Side-chain replacements in a nanobody modelled against ribosomal protein bL17

The target was large ribosomal subunit protein bL17 from Flavobacteriales incertae sedis.

Target sequence: MRHKKKINHLGRKVGHRKNLIANMACSLITNKSNSINTTLSKAKELRKFIEPLFTISKNNNTHSHRILFSYLKSKFAIYHLFKNITPKIIERYGGYTRIIKIGSRLGDGAKTAIIELVV

Starting nanobody, numbered sequentially rather than by an antibody scheme: EVQLVESGGGLVQPGGSLRLSCTTSTSNLEDYANGWYRQAPGKQRELVASIIGEGITTYADSMKGRFTISRDNARNTVFLEMNNLTTEDTAVYYCNAIDIRRNRPSGDYWGQGTQVTVSS

The two are predicted to dock like this:
């Protein structure tokens, strides 16, 4: 059986990275601490991804739900966003997250950080 | 108040391409989450593509690979490039903007739509 050659390397890496960031966003929304330990690079990327989504969630209508689902791909995360996150940030004007730099990992020296919800 | 005007619709043969444009009255497109929706006769309006922030995009699964959303902030214009069109893409296409600016009531704005017809 011939393996699928149609998946180009670049397009697959872009799709994989986007899915990773979206999964991290869902984890940030749903986990108990509203906090994620990751690399500094991923934390910065996650912040750019999720902060507009938090703002969109304040406009609680059918269209906002569709947009949020298209980015997050998880109804569970959407439920938690509107139930648990949006009420806490309704009067905040951006800056919903913060990044705390931890330092370098022993194995590969990657810079690590915590990104967490500011409440 | 944001005004949105779609253009670029029309009649195209299957396999063809169209580029839709949405000119906005806003001075900065990054203040908005921009999207394209479509509605075929007798069907509900569905999301086609969305773009937010510095160019973070998403697409409905059925449009992935054929459609591309982009923005030109200097021209206050949002685009939808549609390739390899089929009769199933026949619909009215709507431009949308959601206000994501801080310190403001959120707004949800729509254009009047542009007809795309894919037919022999």
């Amino acid at each position: 059986m011939r393996h699928k050659k149609k998946i180009n390397h670049l397009g697959r890496k872009v799709g994989h990275r986007k899915n990773l960031i979206a999964n991290m966003a869902c984890s940030l929304i749903t986990n108990k601490s509203n906090s994620i330990n990751t690399t500094l690079s991923k934390a910065k990327e996650l912040r750019k991804f999720i902060e507009p989504l938090f703002t969109i969630s304040k406009n609680n209508n059918t269209h906002s739900h569709r947009i949020l689902f298209s980015y997050l791909k998880s109804k569970f995360a959407i439920y938690h966003l509107f139930k648990n996150i949006t009420p806490k940030i309704i009067e905040r004007y951006g800056g919903y997250t913060r990044i705390i730099k931890i330092g370098s990992r022993l194995g590969d020296g990657a810079k690590t950080a915590i990104i967490e919800l500011v409440v | 108040e944001v005004q949105l005007v779609e253009s670029g619709g029309g009649l195209v043969q299957p396999g063809g391409s169209l580029r839709l444009s949405c000119t906005t009255s806003t001075s900065n497109l990054e203040d908005y989450a921009n999207g394209w929706y479509r509605q075929a006769p007798g069907k509900q309006r569905e999301l086609v593509a969305s773009i937010i922030g510095e160019g973070i995009t998403t697409y409905a699964d059925s449009m992935k690979g054929r459609f591309t959303i982009s923005r030109d902030n200097a021209r206050n214009t949002v685009f939808l490039e549609m390739n390899n069109l089929t009769t199933e893409d026949t619909a009215v296409y709507y431009c949308n903007a959601i206000d994501i600016r801080r310190n403001r009531p959120s707004g949800d704005y729509w254009g009047q739509g542009t007809q795309v017809t894919v037919s022999s």

All structures and binding effects described here were computed, and none was measured.

(1) The first variant changed Ile51 to Leu and Thr58 to Ile in CDR2, and Asp108 to Leu in CDR3. It ranked far worse than the starting design and could not be placed reliably on the target. Thr58 had hydrogen-bonded to the backbone of target Ser70, which an isoleucine side chain cannot do. Ile51 had made a backbone hydrogen bond with target Tyr71, while Asp108 only grazed the target. Losing the hydroxyl may have mattered, but no replacement was tested separately.

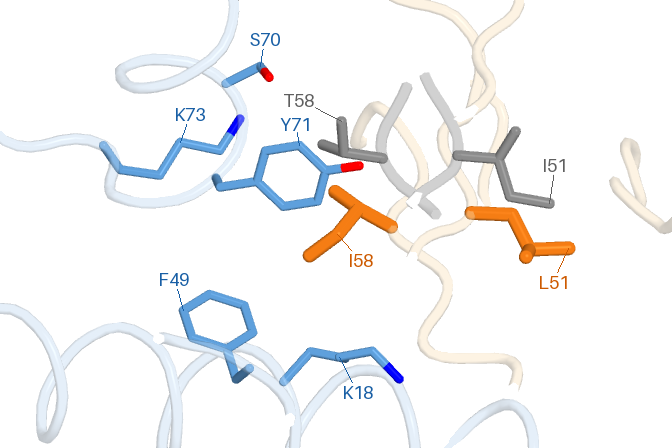
Thr58 to Ile and Ile51 to Leu near target Ser70 and Tyr71, with old side chains gray, new ones orange and target residues blue. Here and below, any dashes link polar atoms that lie close in one sampled model; some don't hold up in repeat predictions, and the text doesn't count them.

(2) Ala33 to Ile in CDR1, combined with Ile51 to Glu and Ile56 to Lys in CDR2, also ranked far worse than the start. No dependable pose emerged. Binder Ala33 had rested against target Ile56, and the binder's own Ile56 against target Phe49 and Tyr71. Two new charges near these aromatic rings were plausibly unfavorable, although the three effects could not be separated.

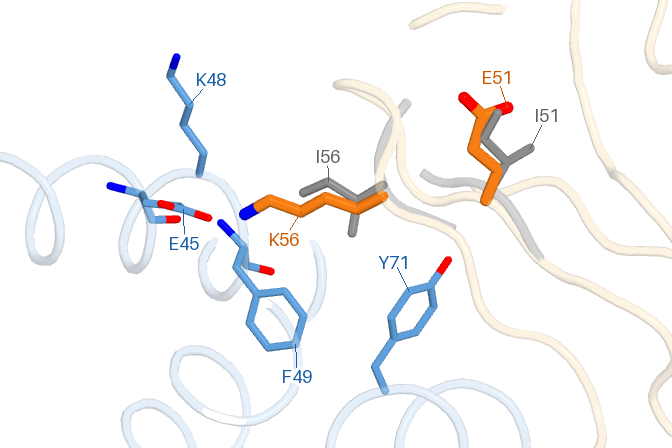
Ile56 to Lys and Ile51 to Glu, laid onto the earlier pose near target Phe49 and Tyr71.

(3) With Pro105 to Tyr and Ser106 to Pro in CDR3, the nanobody was expected to be a stronger binder. Pro105 had made no lasting contact, whereas the tyrosine reached target Ile90. Ser106 had hydrogen-bonded to target Asn59; the proline did so through its backbone and also lay against target Thr55, Lys58 and Asn59. The broader packing probably helped, and this variant became the working design.

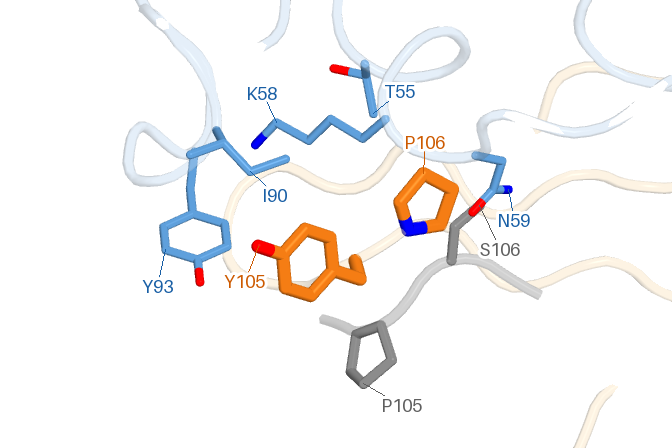
Pro105 to Tyr and Ser106 to Pro with target Thr55, Lys58, Asn59 and Ile90.

(4) Replacing Arg104 with Lys in CDR3 left the ranking essentially unchanged. The arginine had only brushed target Tyr93, while the lysine met target Ile90 and formed a salt bridge with target Glu91. Binder Arg102, however, lost contact with target Gly94, perhaps offsetting the gain. Arg104 was retained.

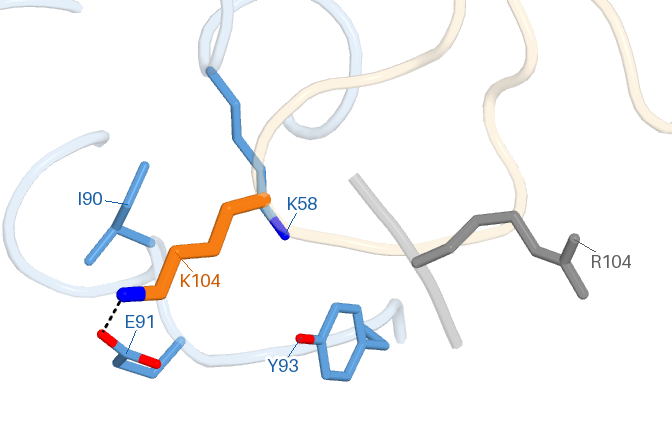
Arg104 to Lys near target Ile90, Glu91 and Tyr93, with the old binder laid onto the new pose.

(5) Ile52 to Leu and Ile56 to His, both in CDR2, gave a variant expected to be a much weaker binder than the working design. Its position on the target was uncertain. Ile52 had contacted target Pro52 and Tyr71, next to the aromatic patch covered by binder Ile56. Leucine preserves hydrophobic character, so the more polar histidine was the likelier cause, though this pair could not establish that.

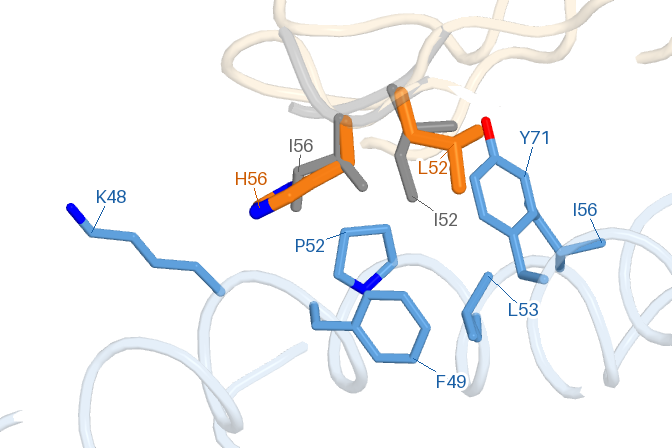
Ile52 to Leu and Ile56 to His, laid onto the earlier pose near target Phe49, Pro52 and Tyr71.

(6) On its own, Ile56 to Lys ranked far worse, again without a reliable pose. This single replacement was therefore enough to unsettle the modelled interface. The rings of target Phe49 and Tyr71 apparently needed a nonpolar partner, and a charged amine would be costly to bury against them.

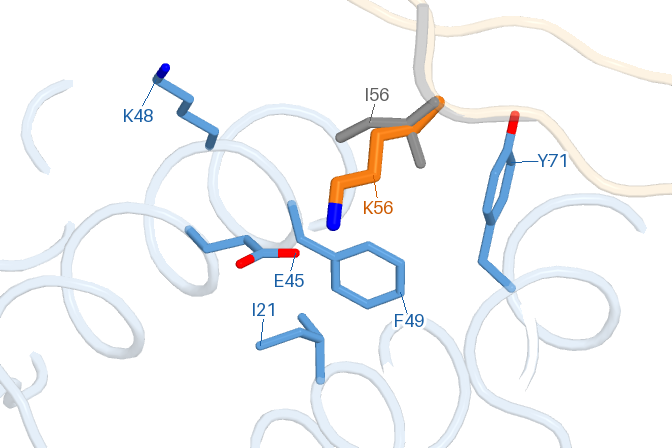
Ile56 to Lys, laid onto the earlier pose among target Glu45, Lys48, Phe49 and Tyr71.

(7) Tyr105 to Ile made no appreciable difference to the ranking. Both side chains reached target Ile90, suggesting that this CDR3 contact did not require a ring. Binder Asp108 gained a hydrogen bond to target His63, while binder Arg102 lost one to the backbone of target Tyr93. The tyrosine stayed.

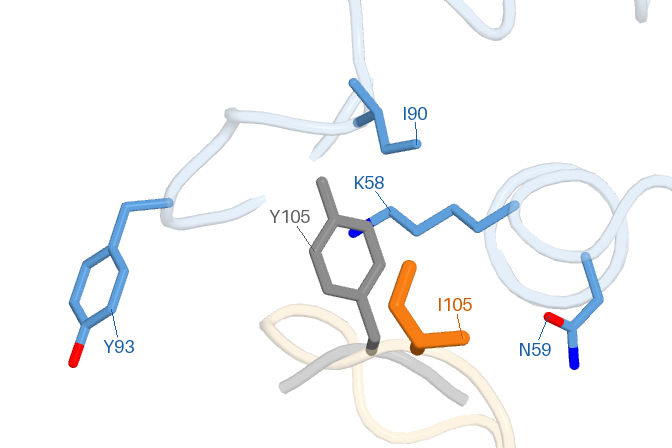
Tyr105 to Ile beside target Asn59 and Ile90.

(8) A much weaker binder was expected from Ile98 to Arg in CDR3, for which no convincing complex was obtained. Ile98 had nestled among target Ile56, His63 and Ile67, a largely nonpolar helical surface. Arginine was probably too long and too strongly charged for that site.

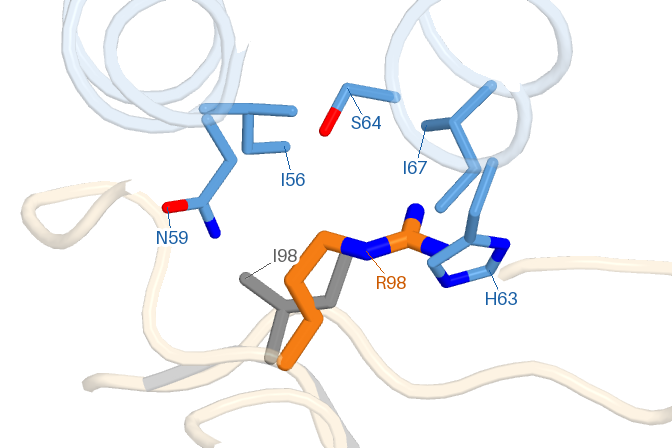
Ile98 to Arg, laid onto the earlier pose near target Ile56, His63 and Ile67.

(9) The variant pairing Ile56 to His with Arg104 to Lys ranked far worse and had no well-defined placement. Since the lysine alone had been neutral, suspicion fell on the histidine. Its polar ring seemed a poor substitute for isoleucine against target Phe49 and Tyr71.

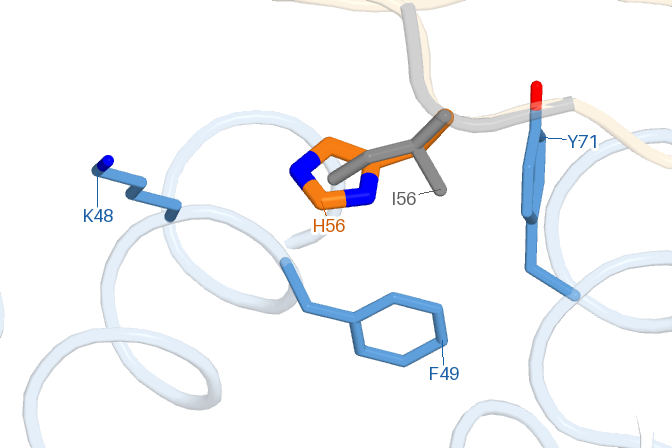
Ile56 to His, laid onto the earlier pose near target Lys48, Phe49 and Tyr71.

(10) When Ile56 to His was combined with Ala33 to Ile, the design ranked worse. Here a pose was available. The histidine still touched target Phe49, but it hydrogen-bonded to target Glu45 and gave up both the packing and the backbone hydrogen bond with target Tyr71. Ile33 reached target Pro52 and Ile56, where alanine had made scant contact. Binder Asn96, Ile98 and Ile100 each lost an interaction, and the gains evidently did not compensate.

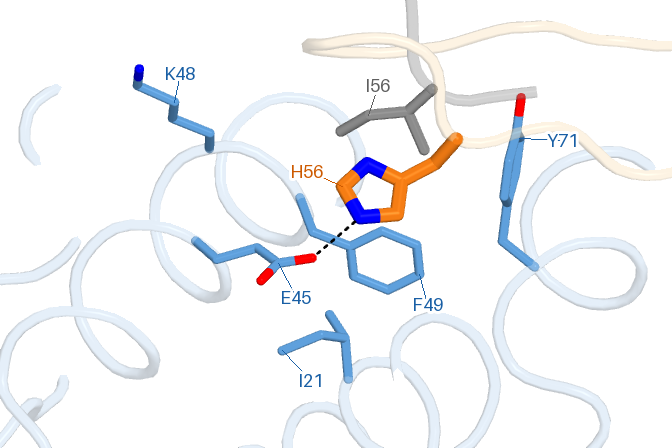
Ile56 to His with target Glu45, Phe49 and Tyr71.

(11) Ala33 to Ile together with Asp108 to Ser ranked about level with the working design. Ile33 again filled space against target Pro52 and Ile56, and Ser108, like the aspartate, scarcely met target His63. Meanwhile binder Ile52 left target Pro52, binder Ile98 left target Ile67, and binder Ile56 lost its backbone bond to target Tyr71. Contacts appeared to be traded rather than added, and neither replacement was adopted here.

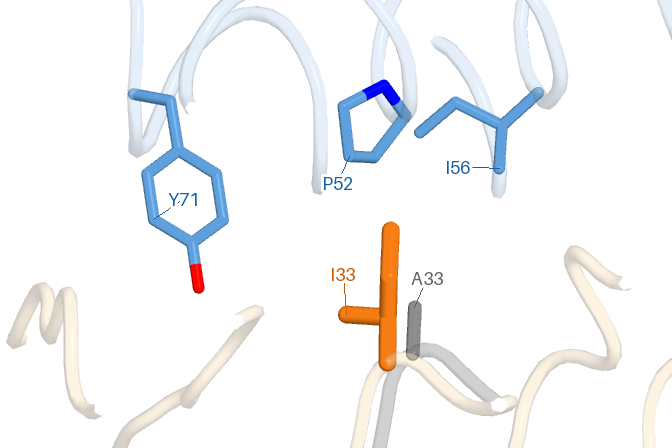
Ala33 to Ile near target Pro52, Ile56 and Tyr71.

(12) Glu54 to Gly and Ile56 to Met in CDR2, with Pro106 to Leu in CDR3, produced a variant that ranked better. Methionine, flexible and nonpolar, preserved the interactions with target Phe49 and Tyr71. Gly54 gave up a salt bridge with target Lys48, and Leu106 kept none of the proline's steady contacts. Elsewhere a few interactions lapsed, but binder Asn103 settled against target Gly94 and formed hydrogen bonds with target Tyr93 and Tyr96. A rearranged CDR3 may explain the gain, although no single replacement could be credited. All three entered the working design.

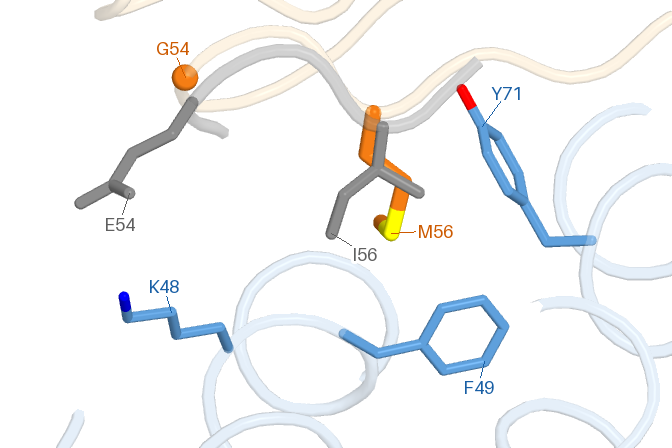
Ile56 to Met and Glu54 to Gly near target Lys48, Phe49 and Tyr71.

(13) The CDR2 replacements Ile52 to Met, Met56 to Ala and Thr57 to Lys were expected to give a far weaker binder. No trustworthy pose was found. Alanine would leave target Phe49 and Tyr71 less covered, and lysine would bring a like charge toward target Lys18, the hydrogen-bond partner of Thr57. Methionine could also have disturbed the fit of position 52 against target Pro52 and Tyr71. Any of these might have contributed.

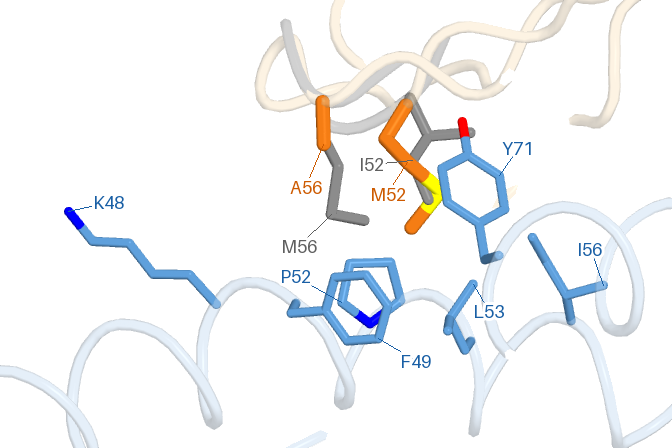
Ile52 to Met and Met56 to Ala, laid onto the earlier pose near target Phe49, Pro52 and Tyr71.

(14) Ala33 to Ile and Asp108 to Ser, applied to the newer working design, ranked better. Ile33 made fuller contact with target Ile56 than alanine had, while Ser108 relinquished a hydrogen bond to target His63. Binder Ile52 shifted from target Pro52 to Phe49, binder Ile100 took up target Pro52, and binder Ile51 regained its backbone bond to target Tyr71 as binder Met56 lost its own. Because this pair had earlier been neutral, its benefit seemed to depend on the surrounding sequence. Both replacements were carried forward.

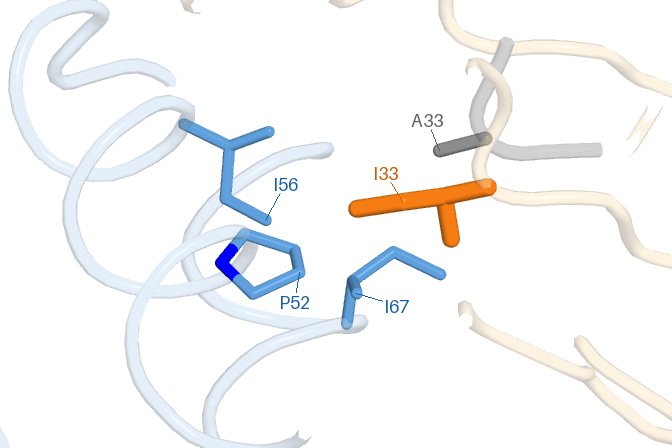
Ala33 to Ile with target Pro52, Ile56 and Ile67.

(15) Changing Thr58 to Tyr in CDR2 made the design rank worse. The tyrosine still lay against target Ser70 and Tyr71, but the hydrogen bond to the Ser70 backbone disappeared. Binder Ile52 and Tyr105 also lost hydrogen bonds, to target Tyr71 and Asn59 respectively. As with the earlier isoleucine, the result suggested that this site favored a hydroxyl held close to the main chain.

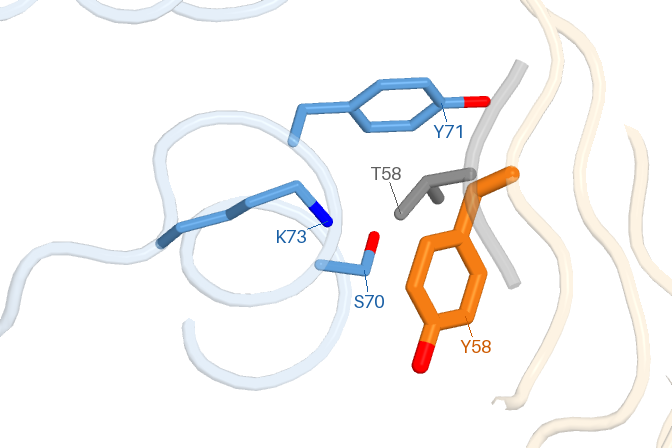
Thr58 to Tyr beside target Ser70, Tyr71 and Lys73.

(16) Ile52 to Leu, made alone, was expected to yield a stronger binder and was kept. Leucine touched target Phe49 and Tyr71 and made the backbone bond to Tyr71, just as isoleucine had. The contacts thus did not explain the gain, although the different branching may have fitted the rings more comfortably.

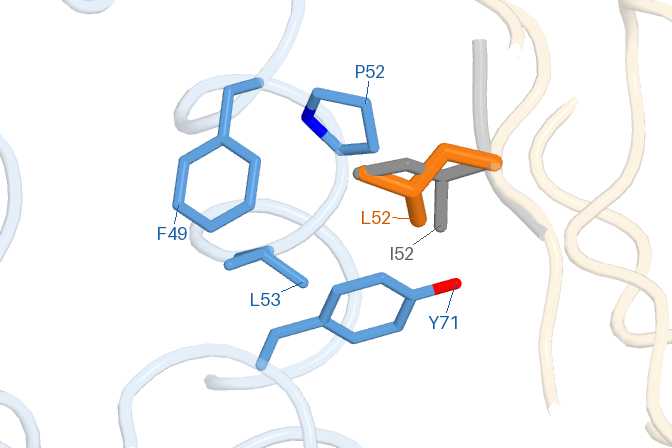
Ile52 to Leu among target Phe49, Pro52, Leu53 and Tyr71.

This last variant was the best overall and ranked far better than the start, with a confidently predicted interface. Its new residues were Ile33, Leu52, Gly54, Met56, Tyr105, Leu106 and Ser108.

Final sequence: EVQLVESGGGLVQPGGSLRLSCTTSTSNLEDYINGWYRQAPGKQRELVASILGGGMTTYADSMKGRFTISRDNARNTVFLEMNNLTTEDTAVYYCNAIDIRRNRYLGSYWGQGTQVTVSS

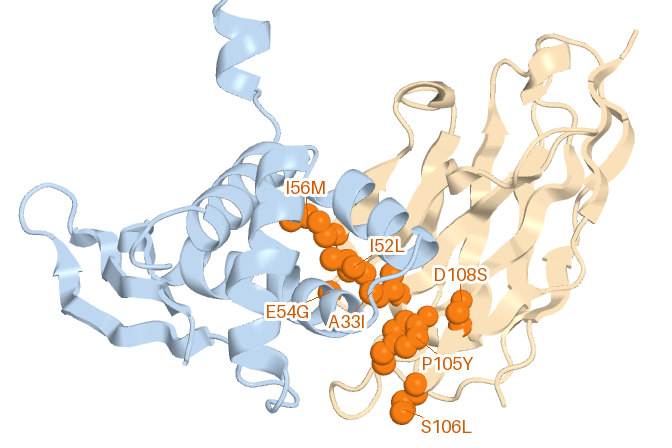
The final complex, with the target pale blue, the binder pale orange and side chains that differ from the start shown as orange spheres.

The predictions favored nonpolar side chains over the target's helices. Binder Leu52 covered target Phe49 and Tyr71, and binder Met56 finally lay against target Lys18, Ile21 and Phe49. Binder Ile33, Ile98 and Ile100 met target Ile56, His63 and Pro52, respectively. Around this core, binder Thr58 supplied a compact hydroxyl for target Ser70, and binder Asn103 and Tyr105 reached the target loops at Tyr93 and Asn59. Binder Tyr37, Ser50, Thr57 and Asp61 made polar contacts with target His63, Tyr71, Lys18 and Lys73, but were never varied alone.

Binder positions 104 and 105 tolerated the alternatives tried, and the salt bridge from position 54 appeared dispensable. The predictions argued against lysine or histidine at binder position 56, arginine at 98 and a bulky ring at 58, even where a replacement offered a new polar contact.